Side-chain replacements in a minibinder against Spt5

The target is transcription elongation factor Spt5 from Acidianus ambivalens.

Target sequence: MESKIRNYYAVKVTGGQEVSVGLMLEERAKTNNIPEIYSIIVPPGLKGYVIVEASGPHVVKLLIAGIRHVRGIAQGLVPKDHIVKMVSKKVTGPTIKEGDLVEVVSGPFRGMQAQVVKVTEGKGEVVLNILESAFPLQVTIPVDQVKPVKKT

Starting binder sequence: GPRYVLRLRPTSDEAEVPEDQRLGNIFVNPQAINDGASEEEVREFARDKAEILFAAVDAHGADTPRVRRNREFAEALRAAARSDEPFVAVPAD

Co-folded model of the target and the binder:
């Protein structure tokens, strides 16, 4: 009886496309019945990579052939313990809480500093008091459109 | 042999979910592992995937339907990985 070799490979992908590529690879593995692709893992917060468990790099190369946003296969293998850590990591942007000083990084208020009035849990939004306004100005924007301001 | 499908996968809109609320995605290919694998190899595979899935689910403290579904699947995988129990088929959806 031959033992199945199961190695984890990191597939390089365009940042922001990890979930999309992961779903395309899953569909290809199922539709084309590519042998010895055992799992595909998109860890939360891992930028620029998708993890593929396979018997060897040739099988991964077959899986990724012609898929948009794939840049190649990283050298070396990913240990299982590292994958456990990747999926265990809380996906945190900068922790944003009430009273924090932030800078808006996109939208019509880009470049302005603000103080966080409220964090709307579950919606991924923050209520900001814009500090550079001559009058009271509160806005609600997605949390990914702010970054913390370092204390001077 | 037994069949199962592990899905700790994002919804179709996972990319639109704020990064700190994403669970990630784990696709398990039962056809690849069930074909020609020994019972011990399938159990080891299930144990490995259950470990990864529990790590992902436990890192999120939220009690959402998404987290509950994936915890139930991880529990089913762990049950399947025990050496003295038969594997449990788990629906893809």
């Amino acid at each position: 009886m031959e033992s199945k070799i199961r190695n984890y490979y990191a597939v390089k992908v365009t940042g922001g496309q990890e979930v999309s590529v992961g779903l395309m690879l899953e569909e290809r593995a199922k539709t084309n019945n590519i042998p010895e692709i055992y799992s595909i893992i998109v860890p939360p917060g891992l930028k620029g990579y998708v993890i593929v468990e396979a018997s060897g790099p040739h099988v991964v190369k077959l899986l990724i052939a012609g898929i948009r946003h794939v840049r190649g296969i990283a050298q070396g293998l990913v240990p299982k313990d590292h994958i456990v850590k990747m999926v265990s990591k809380k996906v945190t942007g900068p922790t944003i809480k009430e009273g924090d000083l932030v800078e808006v990084v996109s939208g019509p208020f880009r470049g302005m500093q603000a103080q966080v009035v409220k964090v709307t849990e579950g919606k991924g939004e923050v209520v900001l008091n814009i500090l550079e306004s001559a009058f009271p100005l509160q806005v609600t924007i997605p949390v990914d459109q702010v970054k913390p301001v370092k204390k001077t | 042999g037994p069949r199962y499908v592990l899905r700790l996968r994002p919804t179709s809109d996972e990319a639109e979910v704020p990064e700190d609320q994403r669970l990630g995605n784990i696709f398990v290919n039962p056809q690849a592992i069930n074909d020609g694998a020994s019972e011990e190899e399938v159990r080891e595979f299930a144990r490995d995937k259950a470990e990864i899935l529990f790590a992902a689910v436990d890192a999120h403290g939220a009690d959402t339907p998404r987290v509950r579904r994936n915890r139930e699947f991880a529990e089913a995988l762990r049950a399947a990985a025990r050496s003295d129990e038969p594997f449990v088929a788990v629906p893809a959806d």

All structures and outcomes described here are model predictions, not experimental findings.

The E19->Y + R22->Y + F27->R + I33->V variant, set against the starting design, is predicted to be a weaker binder. Binder F27, on the second strand, lies against target E26, K30 and I40. Arginine pairs with E26 but gives up K30, whose positive charge may suit it poorly. Binder Y19 also loses the glutamate's salt bridge to target K47, while positions 22 and 33 make no lasting contact. No single cause is isolated, and the starting design remains the current lead.

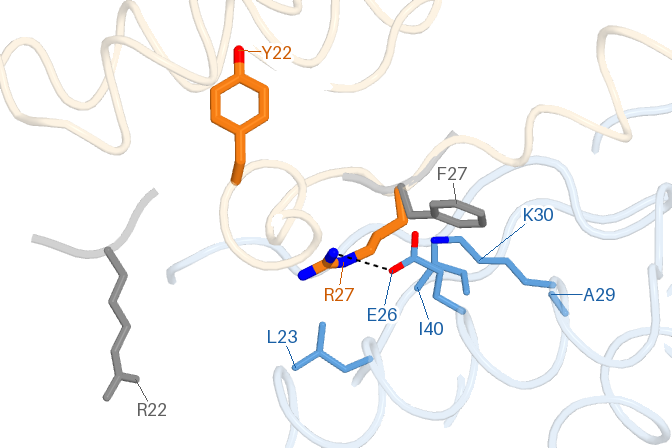
F27->R and R22->Y are shown with target E26, K30 and I40, with old side chains gray, new ones orange and target residues blue. Each close-up shows one of several predicted models, with close polar atoms joined by dashes; the discussion ignores those that don't recur across predictions.

E19->P + L23->M + F27->T + D48->E, when placed in the current lead, leaves predicted binding about where it was. Binder T27 trades packing on target K30 and I40 for a hydrogen bond to E26, and binder E48 keeps only the R6 half of its salt bridges to target R6 and K80. New contacts from binder P19 to target V91, P142 and D144 may compensate.

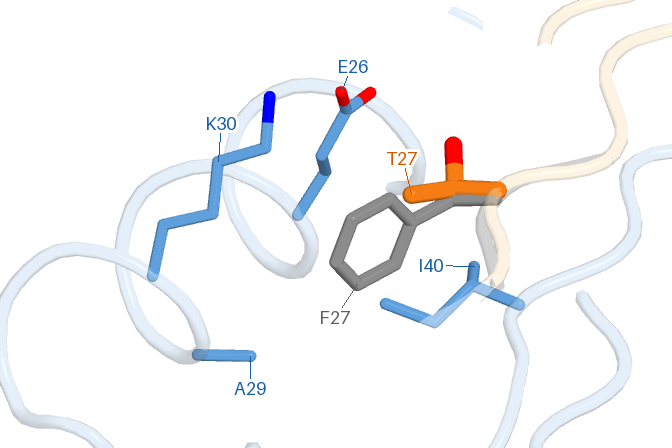
F27->T is shown with target E26, K30 and I40.

K49->H has essentially no effect on predicted binding. On the binder's second helix, lysine forms a salt bridge with target E53 and a hydrogen bond with Y8, but sits near the like-charged R6. Histidine makes just a hydrogen bond to E53, so lost attraction and relieved repulsion may cancel.

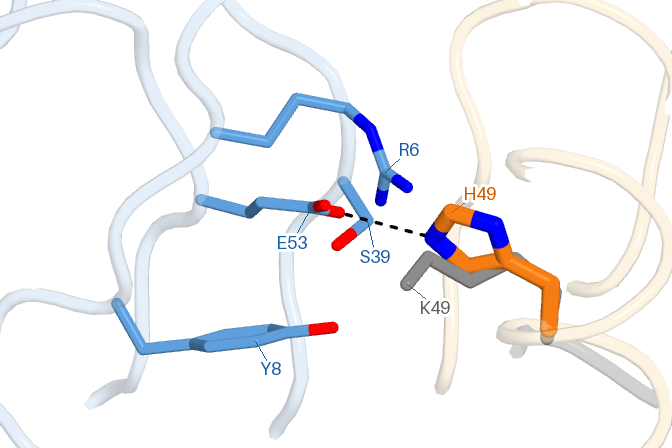
K49->H is shown with target R6, Y8 and E53.

The E14->D + E16->D + E19->P + G24->P candidate is predicted to bind more tightly than the current lead, and takes its place. Binder G24 only grazes the target, whereas proline rests against target P44 and V87 and may stiffen the loop before the second strand. The other new residues make little contact, which makes P24 the likeliest contributor, though it is not tested alone.

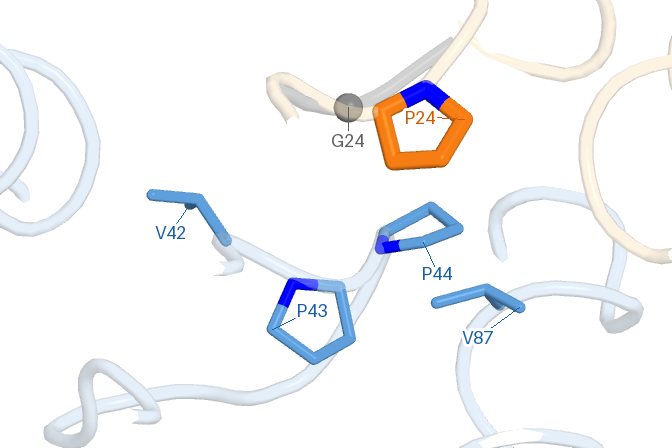
G24->P is shown with target P44 and V87.

As a result of A37->M, predicted affinity is neither gained nor lost. This binder loop alanine scarcely reaches target K4, while methionine lies against both K4 and Y38. Binder N29 meanwhile stops packing against Y38, possibly offsetting the gain.

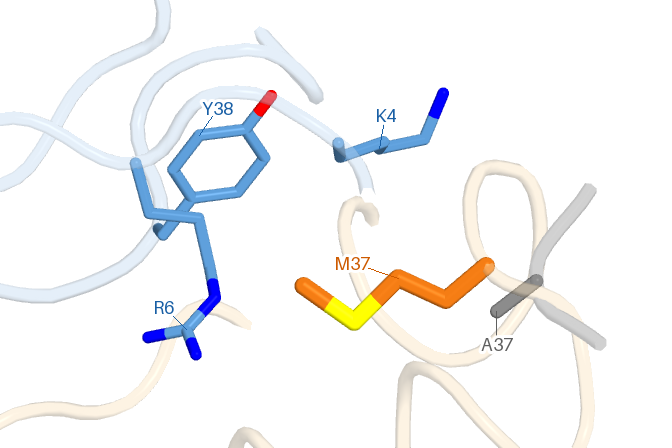
A37->M is shown with target K4 and Y38.

P19->L + I52->Y, applied to the current lead, yields a far looser binder in the prediction. Binder L19 adds loop packing against target V91. On the second helix, binder I52 fits against the nonpolar target residues I83 and V87; tyrosine leaves V87 and reaches Y8, I41, K80 and V84. Despite these added contacts, the ring may be too bulky for the helix to seat properly.

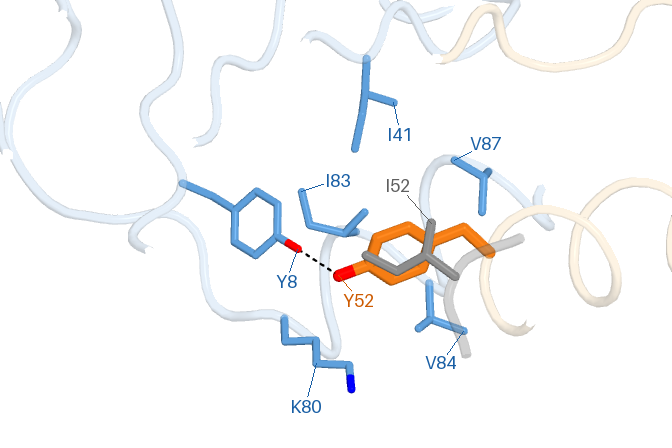
I52->Y is shown with target Y8, I83 and V87.

The K49->R + E51->D variant, set against the current lead, is a weaker predicted binder. Binder R49 keeps the salt bridge to target E53, but loses the Y8 hydrogen bond and approaches the positive K4 and R6. The shorter binder D51 still pairs with target K80 but no longer reaches V84. Either repulsion or lost packing could be responsible.

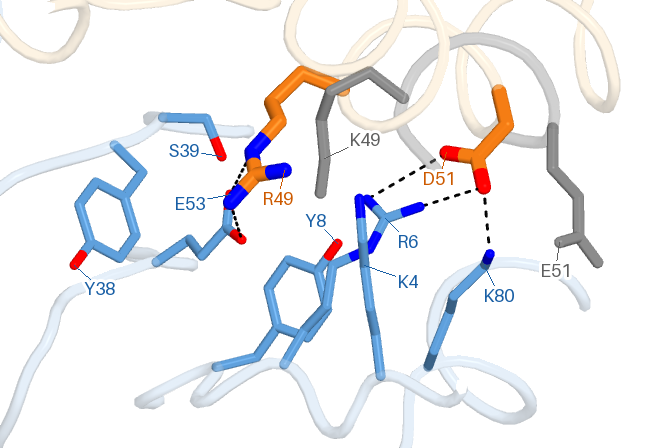
K49->R and E51->D are shown with target K4, R6, E53 and K80.

Placed in the current lead, D35->T + E40->T + E41->Y + E51->D leaves computed binding roughly unchanged. Binder Y41 exchanges a hydrogen bond to the target K4 backbone for packing on K4 and R6, binder T35 touches target P35, and binder T40 has no stable partner. Binder D51 again loses target V84, so that loss appears tolerable, at least in this combination.

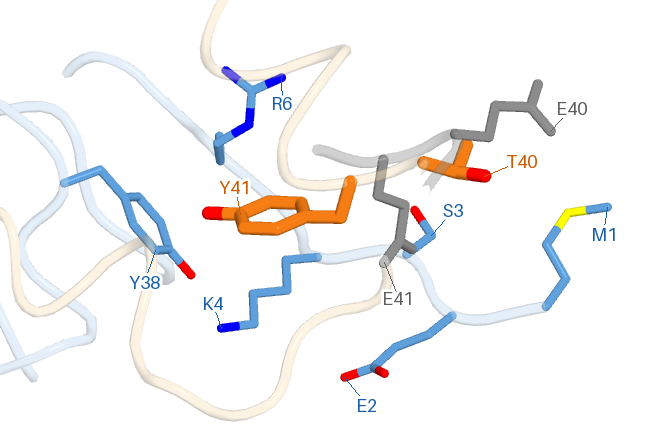
E41->Y and E40->T are shown with target K4 and R6.

D20->Q probably weakens predicted binding. Glutamine in this binder loop settles against target V91, which aspartate only brushes, while binder D35 loses its backbone hydrogen bond to target K4. These small changes do not clearly explain the result.

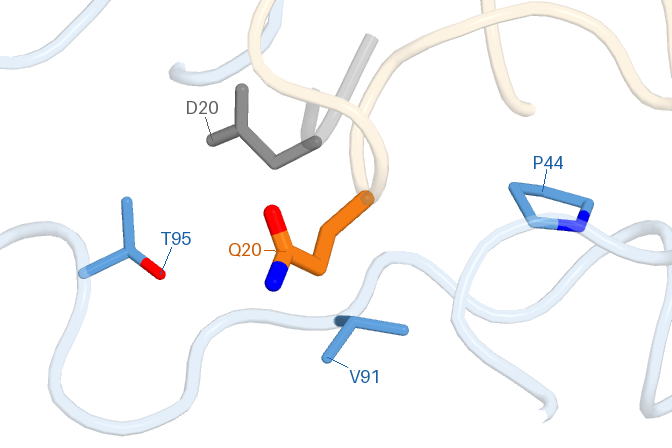
D20->Q is shown with target V91 and T95, with the old binder laid onto the new pose.

The P19->L + F45->H candidate is expected to bind about as tightly as the current lead. Binder H45 retains the phenylalanine's packing against target R6 and Y38, plausibly because it too is a flat ring, and binder L19 meets target V91. The tolerance of L19 here points to I52->Y as the source of the earlier large loss.

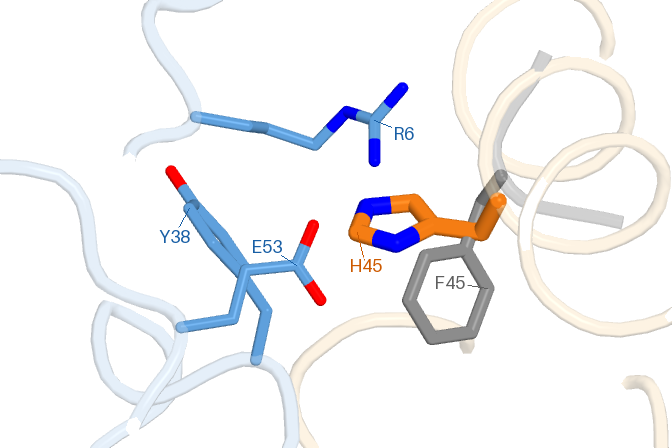
F45->H is shown with target R6 and Y38, with the old binder laid onto the new pose.

As a result of A37->M + K49->H, predicted affinity is gained, and this candidate becomes the current lead. Binder M37 lies against target Y38, and binder H49 hydrogen-bonds to target S39 and E53 in place of the lysine's links to Y8 and E53. Each replacement was neutral alone, although H49 was tried on an earlier lead. The benefit therefore seems to depend on context, perhaps through a fit that lets histidine reach both strand residues.

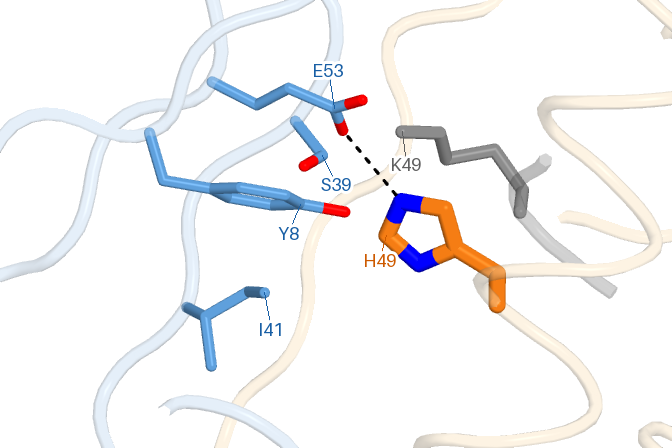
K49->H is shown with target S39 and E53.

Applied to the new lead, P10->V + A32->I + F45->H + H60->F yields a much looser predicted binder. On the first helix, binder I32 keeps target Y38 but loses P35. Binder H45 lacks the contacts that F45 now makes with target S39 and E53, and the recently gained contacts of binder M37 with Y38 and H49 with S39 disappear. Binder F60 reaches target K90 and V91, while binder V10 has no stable partner. Disruption around target Y38 is a plausible cause.

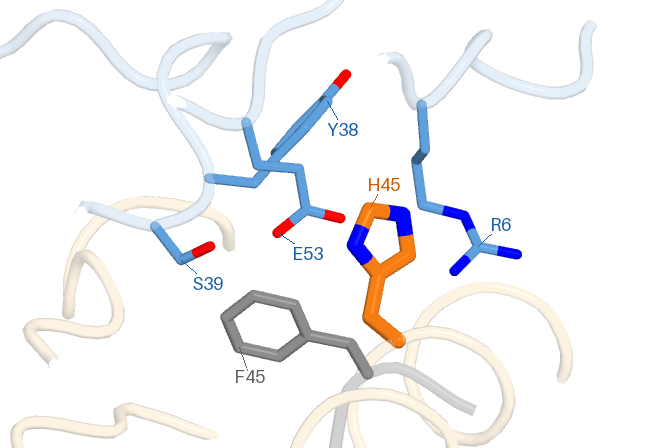
F45->H is shown with target Y38, S39 and E53.

The N25->Y + F27->V variant is modelled as a weaker binder than the current lead. Both binder strand positions keep their backbone hydrogen bonds, to target V42 and I40 respectively, and tyrosine adds contacts with target G22, L23 and E26. Valine, however, loses the phenylalanine's packing on target K30 and I40, and binder F45 loses target Y38 and S39. Either replacement could carry the cost.

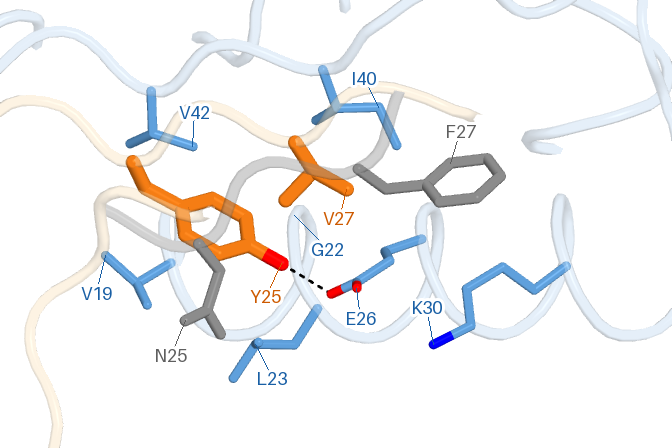
N25->Y and F27->V are shown with target E26, K30, I40 and V42.

Q21->W + E44->K + D48->W, when placed in the current lead, leaves predicted binding about where it was. Binder E44 and D48 give up their salt bridges to target R6, and D48 also its bridge to K80. In a shifted pose, binder W48 covers target Y8, K80 and V84, and binder W21 lies along target V91 to G93. Added packing may balance the lost charge pairs.

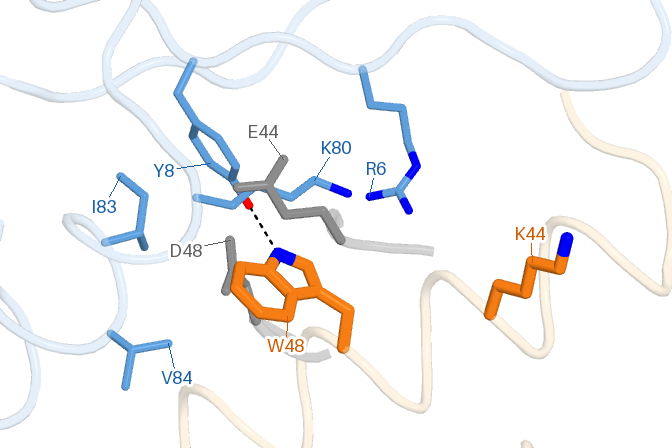
D48->W and E44->K are shown with target R6, Y8 and K80.

D20->S + E39->D + A76->E improves predicted binding and is carried forward. Binder S20 only skims target V91 and T95, and binder positions 39 and 76 have no lasting target contact before or after. The contacts do not explain this gain.

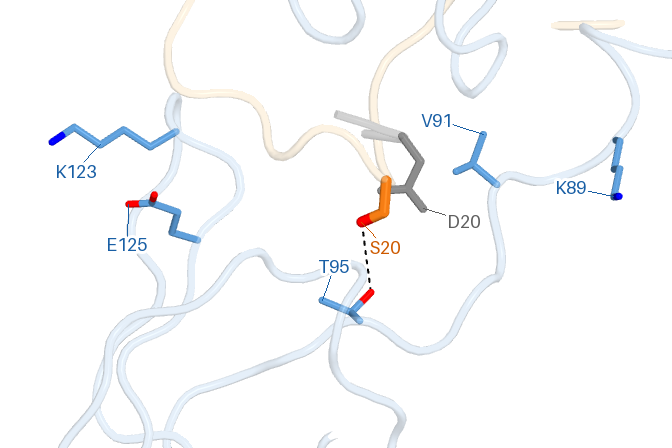
D20->S is shown with target V91 and T95.

The A32->T candidate is predicted to bind less tightly than the current lead. Threonine keeps the alanine's contact with target Y38 and adds hydrogen bonds to the backbone of target P35 and I37, but neighboring binder Q31 loses its hold on target I34 and P35. A larger, branched side chain may disturb the close approach of the first helix to this target loop.

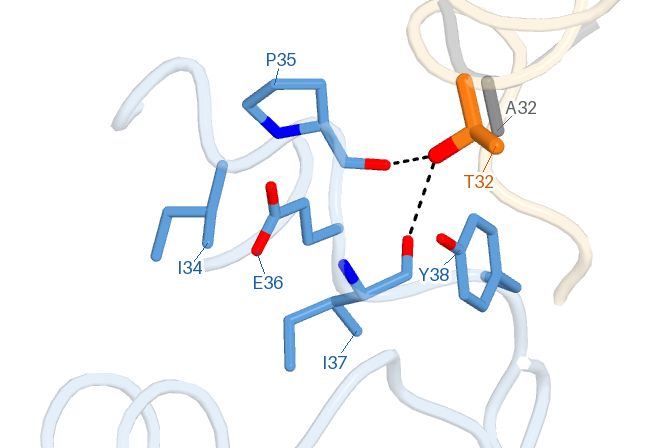
A32->T is shown with target P35, I37 and Y38, with the old binder laid onto the new pose.

As a result of F27->V + R47->L, predicted affinity is probably lost. Binder V27 again keeps the backbone pairing but gives up packing on target K30 and I40, and binder Q31 loses contact with target N33 to P35. Binder position 47 has no stable partner in either form, so removal of the ring is the likelier cause.

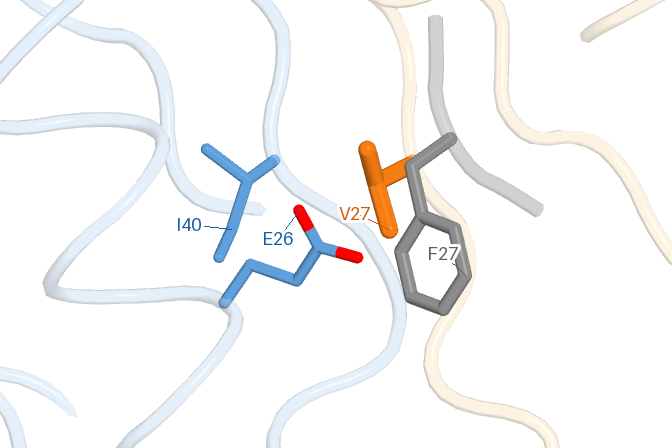
F27->V is shown with target E26 and I40, with the old binder laid onto the new pose.

D13->P yields a slightly tighter predicted binder, which becomes the current lead. Aspartate in this binder loop makes no lasting contact, whereas proline rests on V19 in a target helix. A small nonpolar contact, perhaps with a stiffer loop, would fit the modest gain.

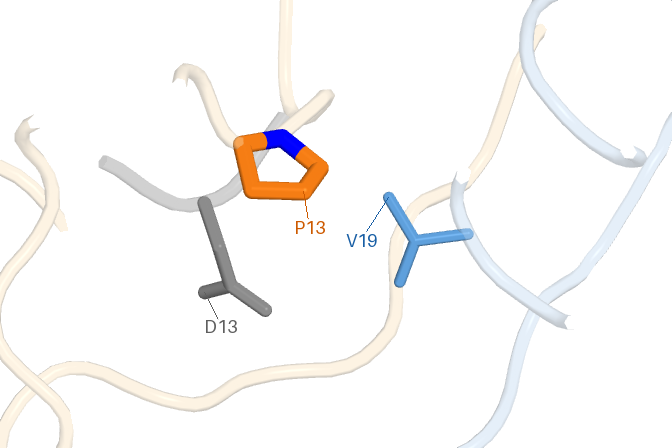
D13->P is shown with target V19, with the old binder laid onto the new pose.

The N25->I + A32->F + G36->Y + I52->Y variant, set against the current lead, is predicted to be a far weaker binder. Binder Y52 again leaves target V87 for the region around Y8, and binder F32 spreads from target Y38 onto K4, P35 and E36. Binder I25 adds target V19, and binder Y36 makes a backbone hydrogen bond to target K4. The pose shifts and binder F27 loses target K30, suggesting that the added bulk displaces the binder, though no single replacement can be blamed.

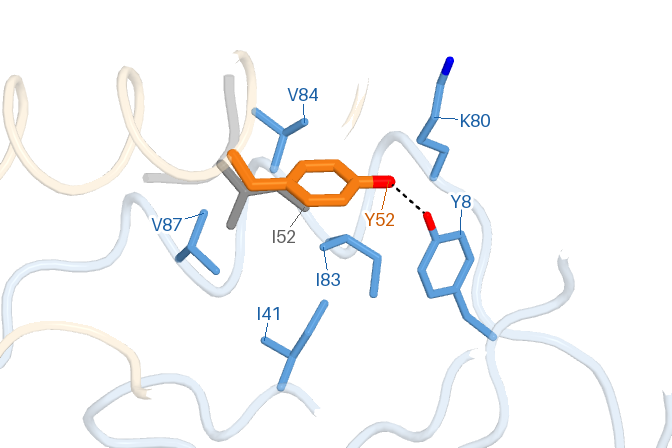
I52->Y is shown with target Y8, I41, I83 and V87.

The best design is the lead that emerges from D13->P, and its predicted binding is far better than that of the start. It carries D13->P + E14->D + E16->D + E19->P + D20->S + G24->P + A37->M + E39->D + K49->H + A76->E.

Final binder sequence: GPRYVLRLRPTSPDADVPPSQRLPNIFVNPQAINDGMSDEEVREFARDHAEILFAAVDAHGADTPRVRRNREFAEELRAAARSDEPFVAVPAD

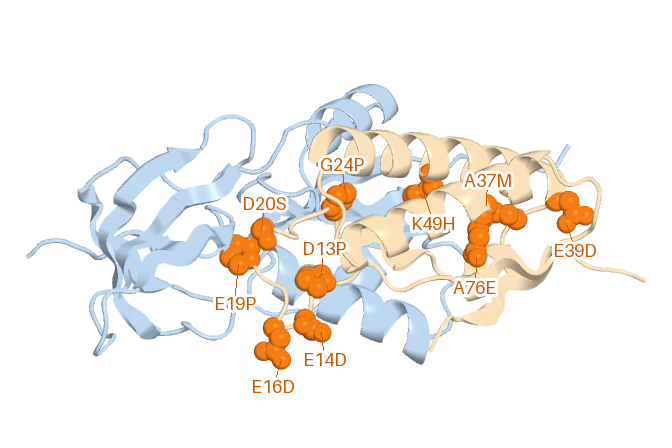
The final complex is shown with the target pale blue, the binder pale orange and the side chains that differ from the start as orange spheres.

The predictions favor a binder whose residues 25, 27 and 29 pair through their backbones with target V42, I40 and Y38. Phenylalanine is the best-supported choice at binder position 27, where it spans target E26, K30 and I40, although threonine is tolerated in one combination. Prolines at binder positions 24 and 13 appear to suit the nonpolar spots at target P44 and V87 and at V19, respectively. Around target Y38, S39 and E53, the favored binder arrangement is a small A32, an aromatic F45, and M37 together with a hydrogen-bonding H49.

Along the binder's second helix, the predictions favor an aliphatic I52 against target I83 and V87. Acidic binder residues at 48 and 51 complement target R6 and K80, though position 48 also accepts tryptophan in one candidate. The predictions argue against tyrosine at binder position 52, enlargement at 32 and, less firmly, arginine at 27 or 49 and valine at 27. Most of these were tried only in combination, but together they suggest that extra contacts help little when they displace the existing fit.